A tyrosine on a helix near the C-terminus of the target, a DUF4325 domain-containing protein from Methanosarcinaceae, stood out in the binding site, offering both an aromatic surface and a hydrogen-bonding hydroxyl. The starting design was a helical minibinder of 79 residues.

Target sequence: MIDTVKIRVADSVGSGFCVASGDGQRIHEAIVGAFHINKKVKLSFSEVTDLTAAFLNAAIGQLYGKFSENFIREYLSVEDLSKEDLILFKKVVDRAKGYFKNPEPYRLAVQDVIGENDE

Starting binder sequence: SVEELSREFGLSEEFTEEMLFPFGLLFNQGIMNDLDKAVRIIRKYLEINSDRVDEEYLTDERIEEMAERFLEYFEELRQ

The two are predicted to dock like this:
């Protein structure tokens, strides 16, 4: 038996304005916490009026660097997204998958900044 | 917005969106959090992906403008 935690995004953020990456980070941490104690998560976007890629990148996109695609597919579900927001959600997920699958161009881009401070 | 950033620098929206996720992470981690770091990272990334960028935007001047706009974008979203 695997328990499911429902997270109402608007309640956790405190408004329907889900635009800031900082608010997204808080949602992310709640999801990770539930996953670590083997609970599934259902995210409800009820009463969300504004949704941005920045928010979703922080909340959802980062998961693909910590958990497998199969784990996320089994343990995370979303509901109450408008058609437009669902399109945005899918774009965010696809980009996160792409980044974690092939991070080399990004690693090369940051190499000089990180390496300059190290021997 | 993605549309405004893309139009301003002659990028496809797809390419702009491919940058926003990882660069946003770098910004939040403090790696890409000032103009000098942002310019260096963006310049290198655009050089790696030069076939997706108009050559007009590969000048130091234009890269600095892009870095400023990306940092403003991420700062506005931090709240």
């Amino acid at each position: 038996m695997i328990d499911t935690v429902k997270i109402r995004v608007a309640d956790s953020v405190g408004s329907g304005f889900c635009v800031a990456s900082g608010d997204g980070q808080r949602i992310h941490e709640a999801i990770v916490g539930a996953f670590h104690i083997n609970k599934k998560v259902k995210l409800s976007f009820s009463e969300v009026t504004d949704l941005t890629a920045a928010f979703l990148n922080a909340a959802i996109g980062q998961l693909y660097g910590k958990f497998s695609e199969n784990f996320i597919r089994e343990y995370l579900s979303v509901e109450d997204l408008s058609k437009e927001d669902l399109i945005l959600f899918k774009k965010v997920v696809d980009r996160a998958k792409g980044y974690f699958k092939n991070p080399e161009p990004y690693r090369l881009a940051v190499q000089d900044v990180i390496g300059e401070n190290d021997e | 917005s993605v549309e405004e950033l893309s139009r301003e620098f002659g990028l496809s929206e797809e390419f702009t969106e491919e940058m926003l996720f990882p660069f946003g992470l770098l910004f939040n981690q403090g790696i890409m959090n000032d103009l000098d770091k942002a310019v260096r990272i963006i310049r290198k990334y655009l050089e790696i992906n030069s076939d997706r960028v108009d050559e007009e935007y590969l000048t130091d001047e234009r890269i600095e403008e892009m870095a400023e706009r990306f940092l403003e974008y991420f700062e506005e979203l931090r709240q």

Structures and binding effects alike were computed predictions, and none was measured.

That tyrosine, target Y106, met E18 and P22 of binder helix 2 and Y45 of binder helix 3. Binder F21 lay among target N57, G61, A96, Y99 and F100. Helix 3 followed the target from P105 to E116, while binder L77, in helix 4, rested on target A54. Each candidate was made from, and compared with, the best design so far, called the incumbent.

## Candidate 1

E18I was predicted to weaken binding. The helix 2 glutamate had made a backbone hydrogen bond to target Y106, and the mutant could not be placed reliably. Isoleucine retains the backbone groups, so the lost charge or added branching may have been responsible.

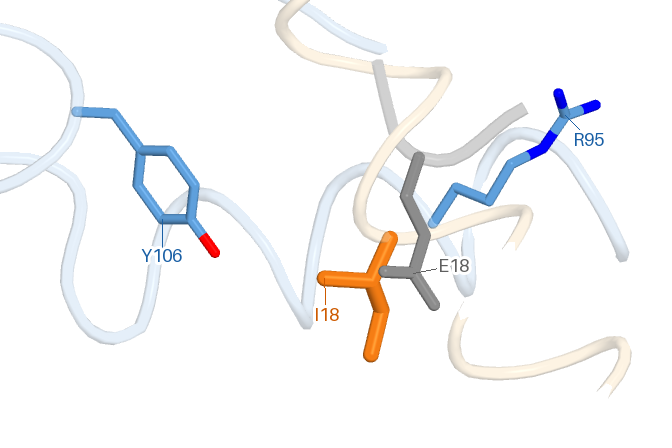
Binder mutation E18I, with the old side chain in gray, the new one in orange, and target R95 and Y106 in blue. Here and below, any dashes link polar atoms that lie close in one sampled model; a bond that most other predictions lack is treated as absent in the text.

## Candidate 2

With R40I/I41M/K44W, the modelled interface deteriorated sharply. These helix 3 residues had together covered target A109, V110 and V113, and R40 had added a hydrogen bond to the backbone of target D112 and a salt bridge to target E116. An isoleucine side chain can supply neither bond, but no dependable pose emerged and the mutations' effects could not be separated.

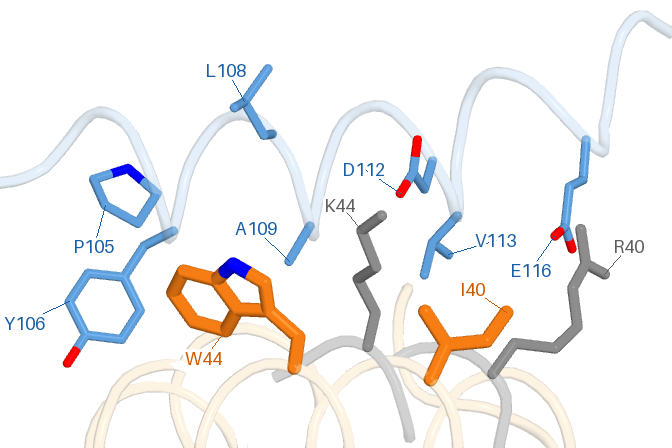
Binder K44W and R40I beside target Y106, A109, D112, V113 and E116.

## Candidate 3

E17R/L26A/I48V greatly weakened predicted binding. Binder E17 had formed a salt bridge with target R95, L26 had touched target V110, and I48 had met target P105 and L108. Charge repulsion and shorter nonpolar side chains could both have contributed, although the new arrangement was uncertain.

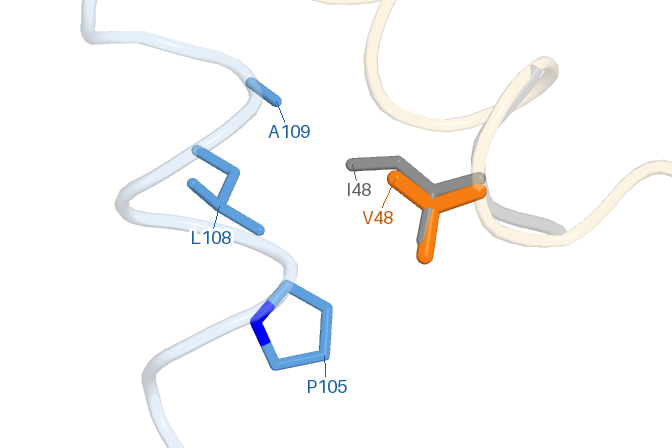
Binder I48V, laid onto the earlier design's pose, with target P105, L108 and A109.

## Candidate 4

F21S/L25N caused a large deterioration in the modelled interface. The mutations removed the ring nestled against target A96, Y99 and F100, together with the leucine lying on target Q62. Small polar groups on this face of helix 2 probably could not replace that packing, and no clear binding mode remained.

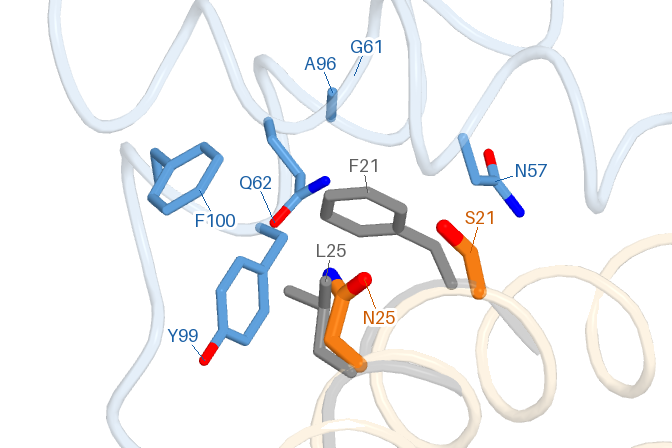
Binder F21S/L25N, superposed on the earlier pose, with target N57, G61, Q62, A96, Y99 and F100.

## Candidate 5

Binding was predicted to be much weaker with I48E/L77E. Binder I48 had contacted target P105 and L108, and binder L77 had contacted target A54. Bringing carboxylates against these nonpolar patches would be expected to carry a desolvation cost, though the candidate gave no trustworthy structure to show it.

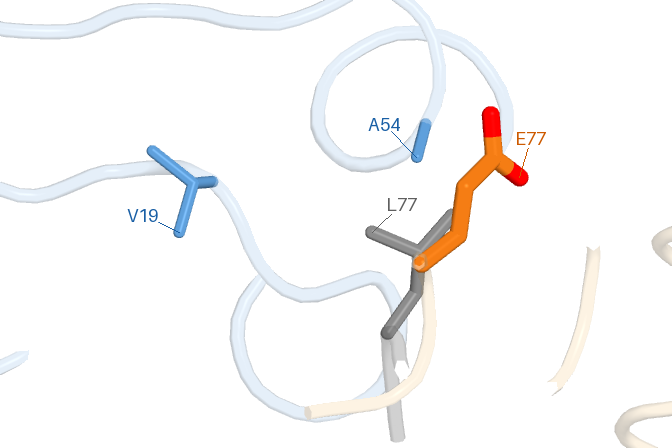
Binder L77E near target V19 and A54.

## Candidate 6

The modelled interface deteriorated with F21W alone. Phenylalanine had fitted between target N57, G61, A96, Y99 and F100, whereas tryptophan left the binder's position unresolved. Aromatic character was apparently not enough, and the larger indole may have been the wrong shape for this pocket.

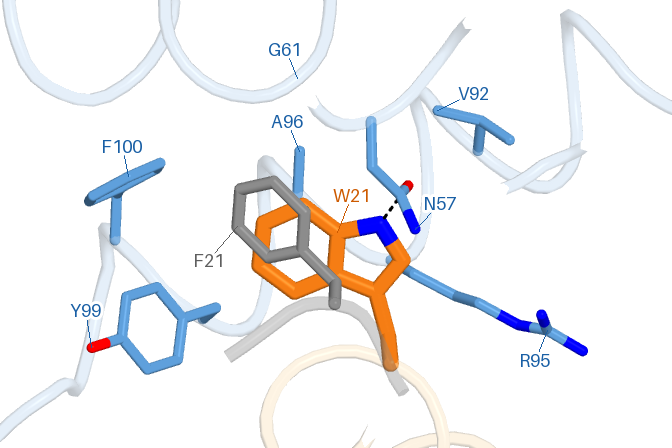
Binder F21W among target N57, G61, V92, R95, A96, Y99 and F100.

## Candidate 7

F21Y/K37A/L77T was predicted to weaken binding severely. It added a hydroxyl to the pocket-filling ring, truncated the lysine lying on target V113, and put a smaller, more polar residue where leucine had met target A54. Any of these could have hurt, and no reliable complex was available to distinguish them.

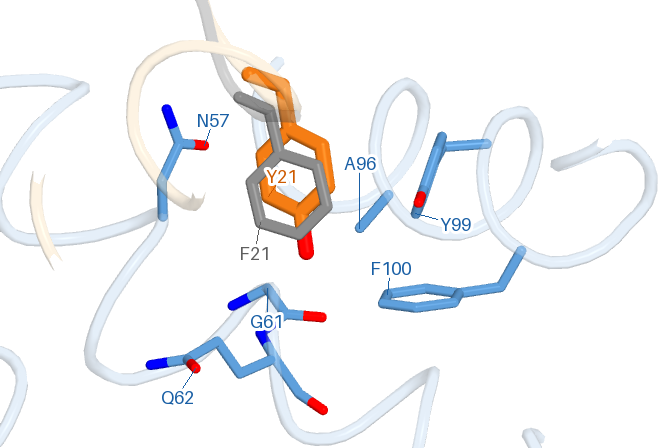
Binder F21Y with target N57, G61, Q62, A96, Y99 and F100.

## Candidate 8

L77I was predicted to strengthen binding, and this candidate became the incumbent. Isoleucine kept the contact with target A54 and gained a backbone-to-backbone hydrogen bond with target S21, while neighbouring binder R78 gained one with target G22. The differently branched side chain may have settled helix 4 so that its main chain could reach the target.

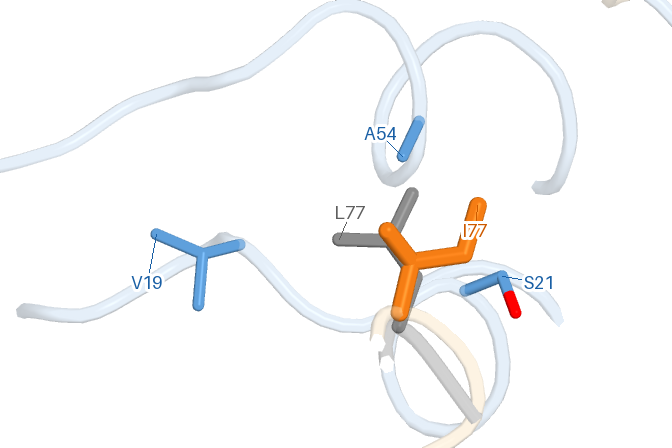
Binder L77I beside target V19, S21 and A54.

## Candidate 9

With L25M/I77E, the modelled interface deteriorated. Methionine still met target Q62, but glutamate only grazed target V19, T52, A53 and A54, and the recently gained backbone bonds disappeared. New contacts from binder F21 to target R95 and binder N28 to target S21 did not compensate. The losses suggested that charge suited position 77 poorly, although L25M could have contributed.

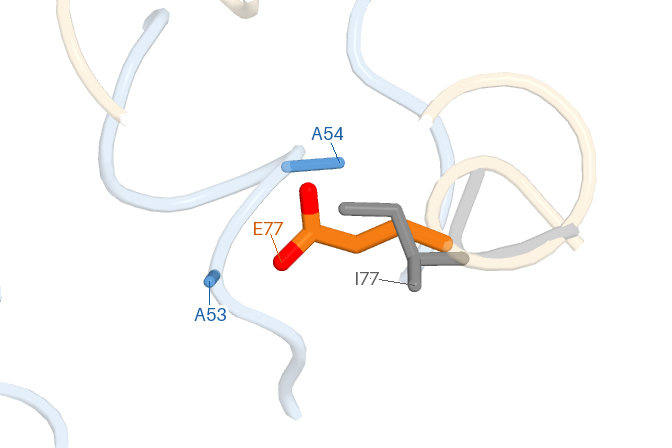
Binder I77E, with the old binder laid onto the new pose, near target A53 and A54.

## Candidate 10

Predicted binding fell steeply with E17L/I41F/I77Q. In the incumbent, E17 lay against target R95, I41 against target A109, V110 and V113, and I77 against target A54. The mutant's placement was doubtful, leaving lost charge complementarity, crowding by phenylalanine and added polarity at position 77 as possible causes.

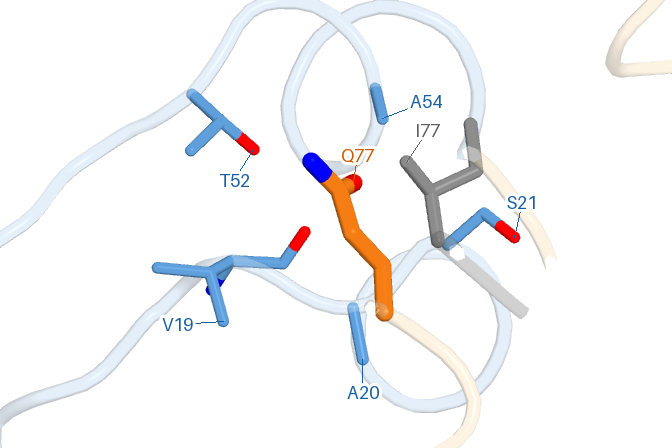
Binder I77Q with target V19, A20, S21, T52 and A54.

## Candidate 11

M19K/I31K made the modelled interface far poorer. Binder M19 had no consistent target contact, while I31, in a loop, touched target I114. Lysine may have suited that nonpolar contact badly or disturbed the binder's own fold, but without a credible pose the cause remained open.

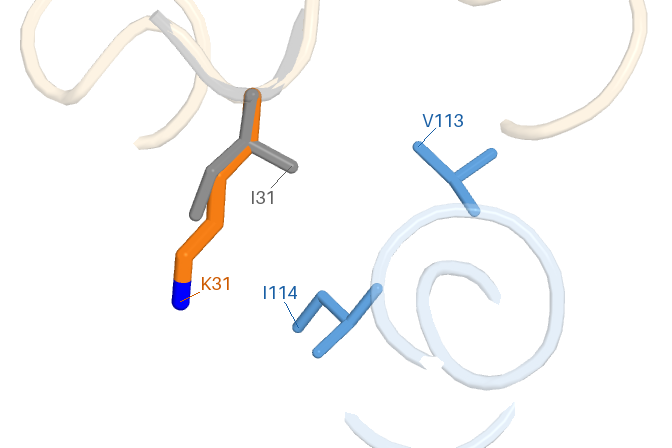
Binder I31K, overlaid on the earlier pose, with target V113 and I114.

## Candidate 12

With E17Q/R40Y/R78N, the modelled interface improved, and all three mutations were carried forward. Binder Q17 stayed against target R95, and Y40 covered target A109 as well as V113. Where R78 had bonded through its backbone to target G22, N78 hydrogen-bonded to the backbones of target S21 and G22 and to the serine side chain.

Elsewhere, binder E14 gained a salt bridge to target R95, and binder N28 gained hydrogen bonds to target S21. Binder E18 and Y45 lost their bonds to target Y106, and Y45 left target P105. The net gain could not be assigned to one mutation from this candidate alone.

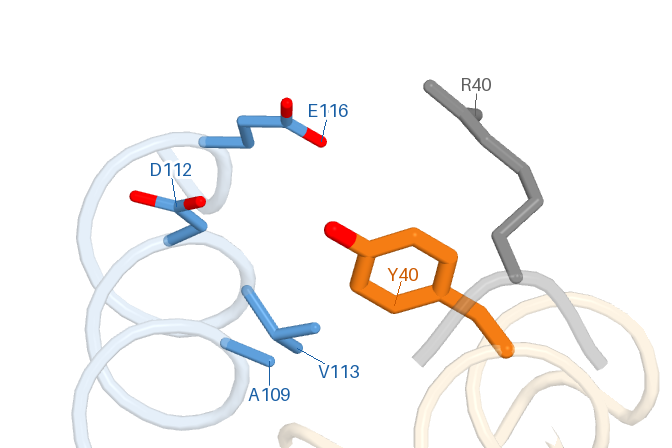
Binder R40Y beside target A109, D112, V113 and E116.

## Candidate 13

N78S was predicted to weaken binding greatly. The asparagine had hydrogen-bonded to target S21 and G22, and the serine variant had no well-defined pose. A short hydroxyl side chain probably lacked the reach and the paired donor and acceptor of the amide.

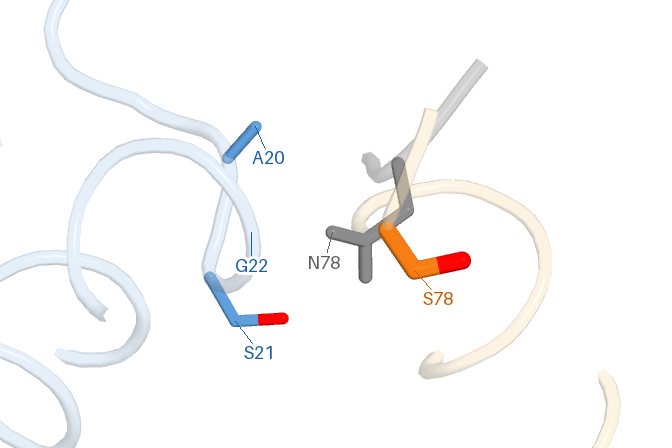
Binder N78S with target A20, S21 and G22.

## Candidate 14

A pronounced deterioration of the modelled interface followed L25S/Y45R. Binder L25 had leaned on target Q62, and binder Y45 on target Y106. Exchanging them for polar and charged residues plausibly stripped packing from helices 2 and 3 at once, though the resulting geometry was unreliable.

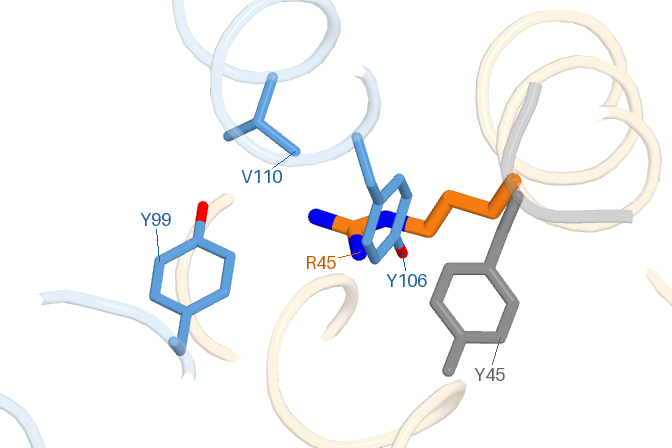
Binder Y45R, placed on the earlier design's pose, with target Y99, Y106 and V110.

## Candidate 15

I77Y left predicted binding much weaker. By this stage, the isoleucine only brushed target V19, A20, S21 and A54, so lost contacts hardly explained the result. The tyrosine variant could not be positioned with certainty, perhaps because there was too little room for its ring.

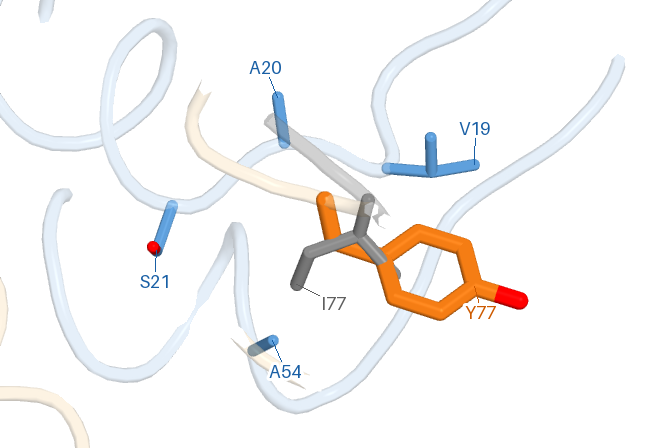
Binder I77Y, superposed on the earlier pose, near target V19, A20, S21 and A54.

## Candidate 16

E18D/K37R improved the modelled interface and gave a new incumbent. Binder E18 had simply rested against target R95, whereas D18 formed a salt bridge with it. Arginine preserved the lysine's contact with target V113, and binder I31 lost contact with target I114. The shorter acid may have positioned its charge better, but neither mutation was tested alone.

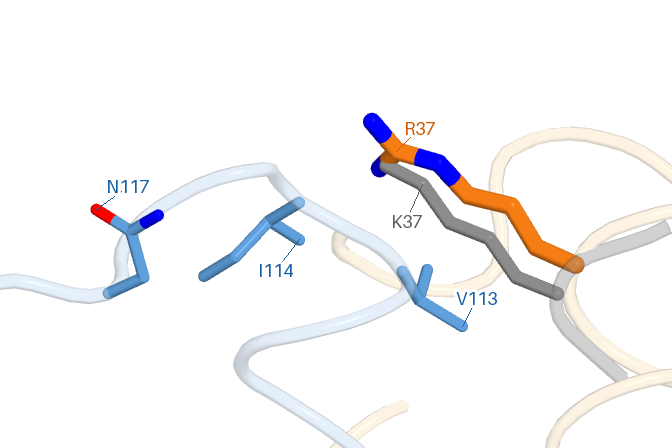
Binder K37R beside target V113, I114 and N117.

## Candidate 17

With N28L, binding was predicted to weaken substantially. This helix 2 asparagine had lain against target S21, hydrogen-bonding to both its backbone and its side chain. Leucine is similar in size but has no polar group, which probably explains why no convincing complex was obtained.

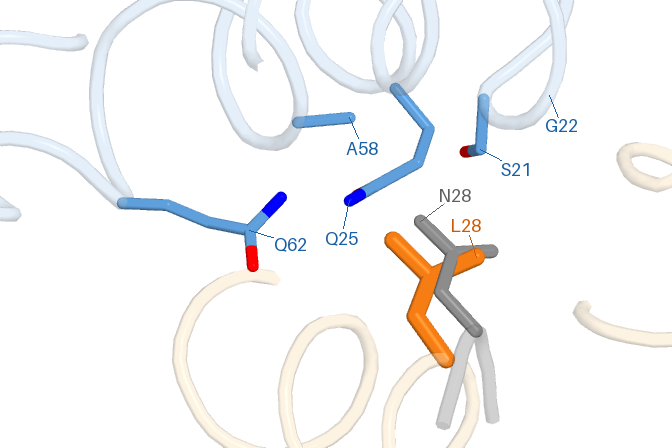
Binder N28L among target S21, G22, Q25, A58 and Q62.

## Candidate 18

The modelled interface deteriorated markedly with the reversion Y40R. Tyrosine had covered target D112 and V113 and hydrogen-bonded to D112, while arginine kept the V113 contact and bonded to the D112 backbone.

Binder D18, I31 and Y45 picked up contacts with target Y106, I114 and P105, respectively, but binder N28 lost its hold on target S21. The ring at position 40 may therefore have helped orient the whole binder.

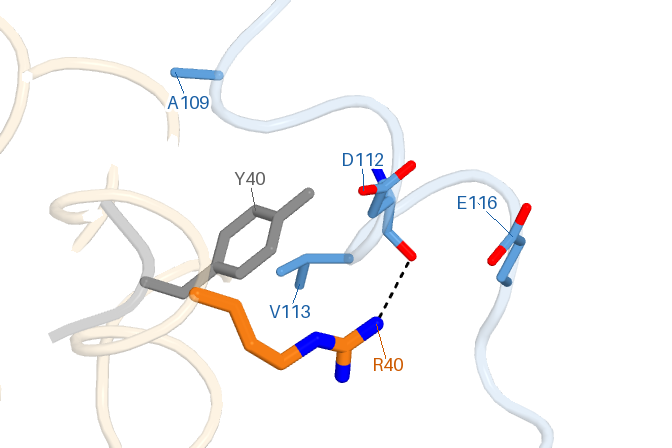
Binder Y40R with target A109, D112, V113 and E116.

## Candidate 19

Y40R/K44R/N49F brought a large drop in predicted binding. Binder R40 again lacked the tyrosine's packing against target D112, R44 stayed on target A109, and F49 traded a hydrogen bond to target Y106 for contact with target P105.

Binder Y45 and I48 gained packing against target A109 and L108, respectively, and I77 regained its backbone bond to target S21, yet binder N28 again let go of that serine. Given the preceding result, Y40R could have sufficed to cause the loss.

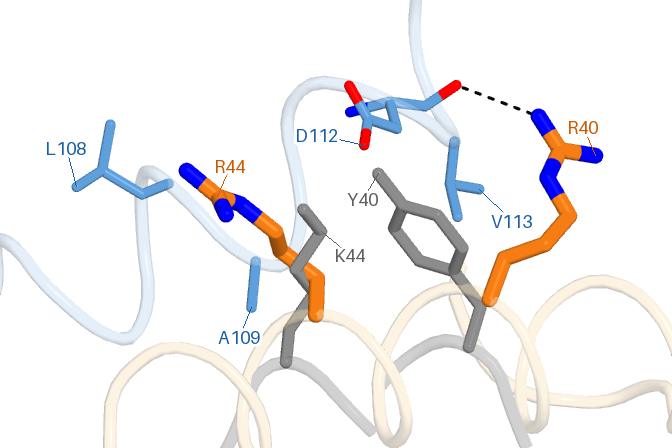
Binder Y40R/K44R beside target L108, A109, D112 and V113.

## What the predictions favored

Candidate 16 was the best design overall. It carried E17Q/E18D/K37R/R40Y/L77I/R78N, and its confidently modelled interface was far better than that of the starting design.

Final binder sequence: SVEELSREFGLSEEFTQDMLFPFGLLFNQGIMNDLDRAVYIIRKYLEINSDRVDEEYLTDERIEEMAERFLEYFEEINQ

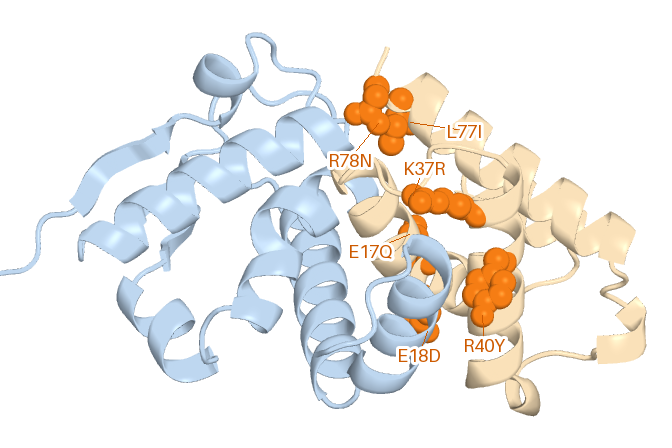
The final complex, with the target in pale blue, the binder in pale orange, and side chains that differ from the start as orange spheres.

The predictions favored a nonpolar centre with closely fitted side chains. Binder F21 filled the pocket beside target Y99 and F100, P22, Y45 and I48 surrounded target Y106, and L25 lay on target Q62. Binder L26 and I41 met target V110, with R37 and K44 along the same target helix. Apart from F21, these positions were changed only in combination or not at all, so their individual requirements remained less certain.

Around that centre, the favored binder offered asparagines at 28 and 78 to hydrogen-bond with the target's S21 region, and tyrosine at 40 against target D112 and V113. Single replacements supported each choice. An acid at binder position 18, near target R95, and a medium-sized aliphatic residue at 77, preferably isoleucine, were also favored.

The predictions disfavored larger aromatic residues at binder positions 21 and 77, nonpolar replacements at 18 and 28, serine at 78, and combinations that put charged or small polar groups into nonpolar contacts. Extra contacts elsewhere did not rescue candidates that gave up binder Y40 and the bonds from binder N28 to target S21.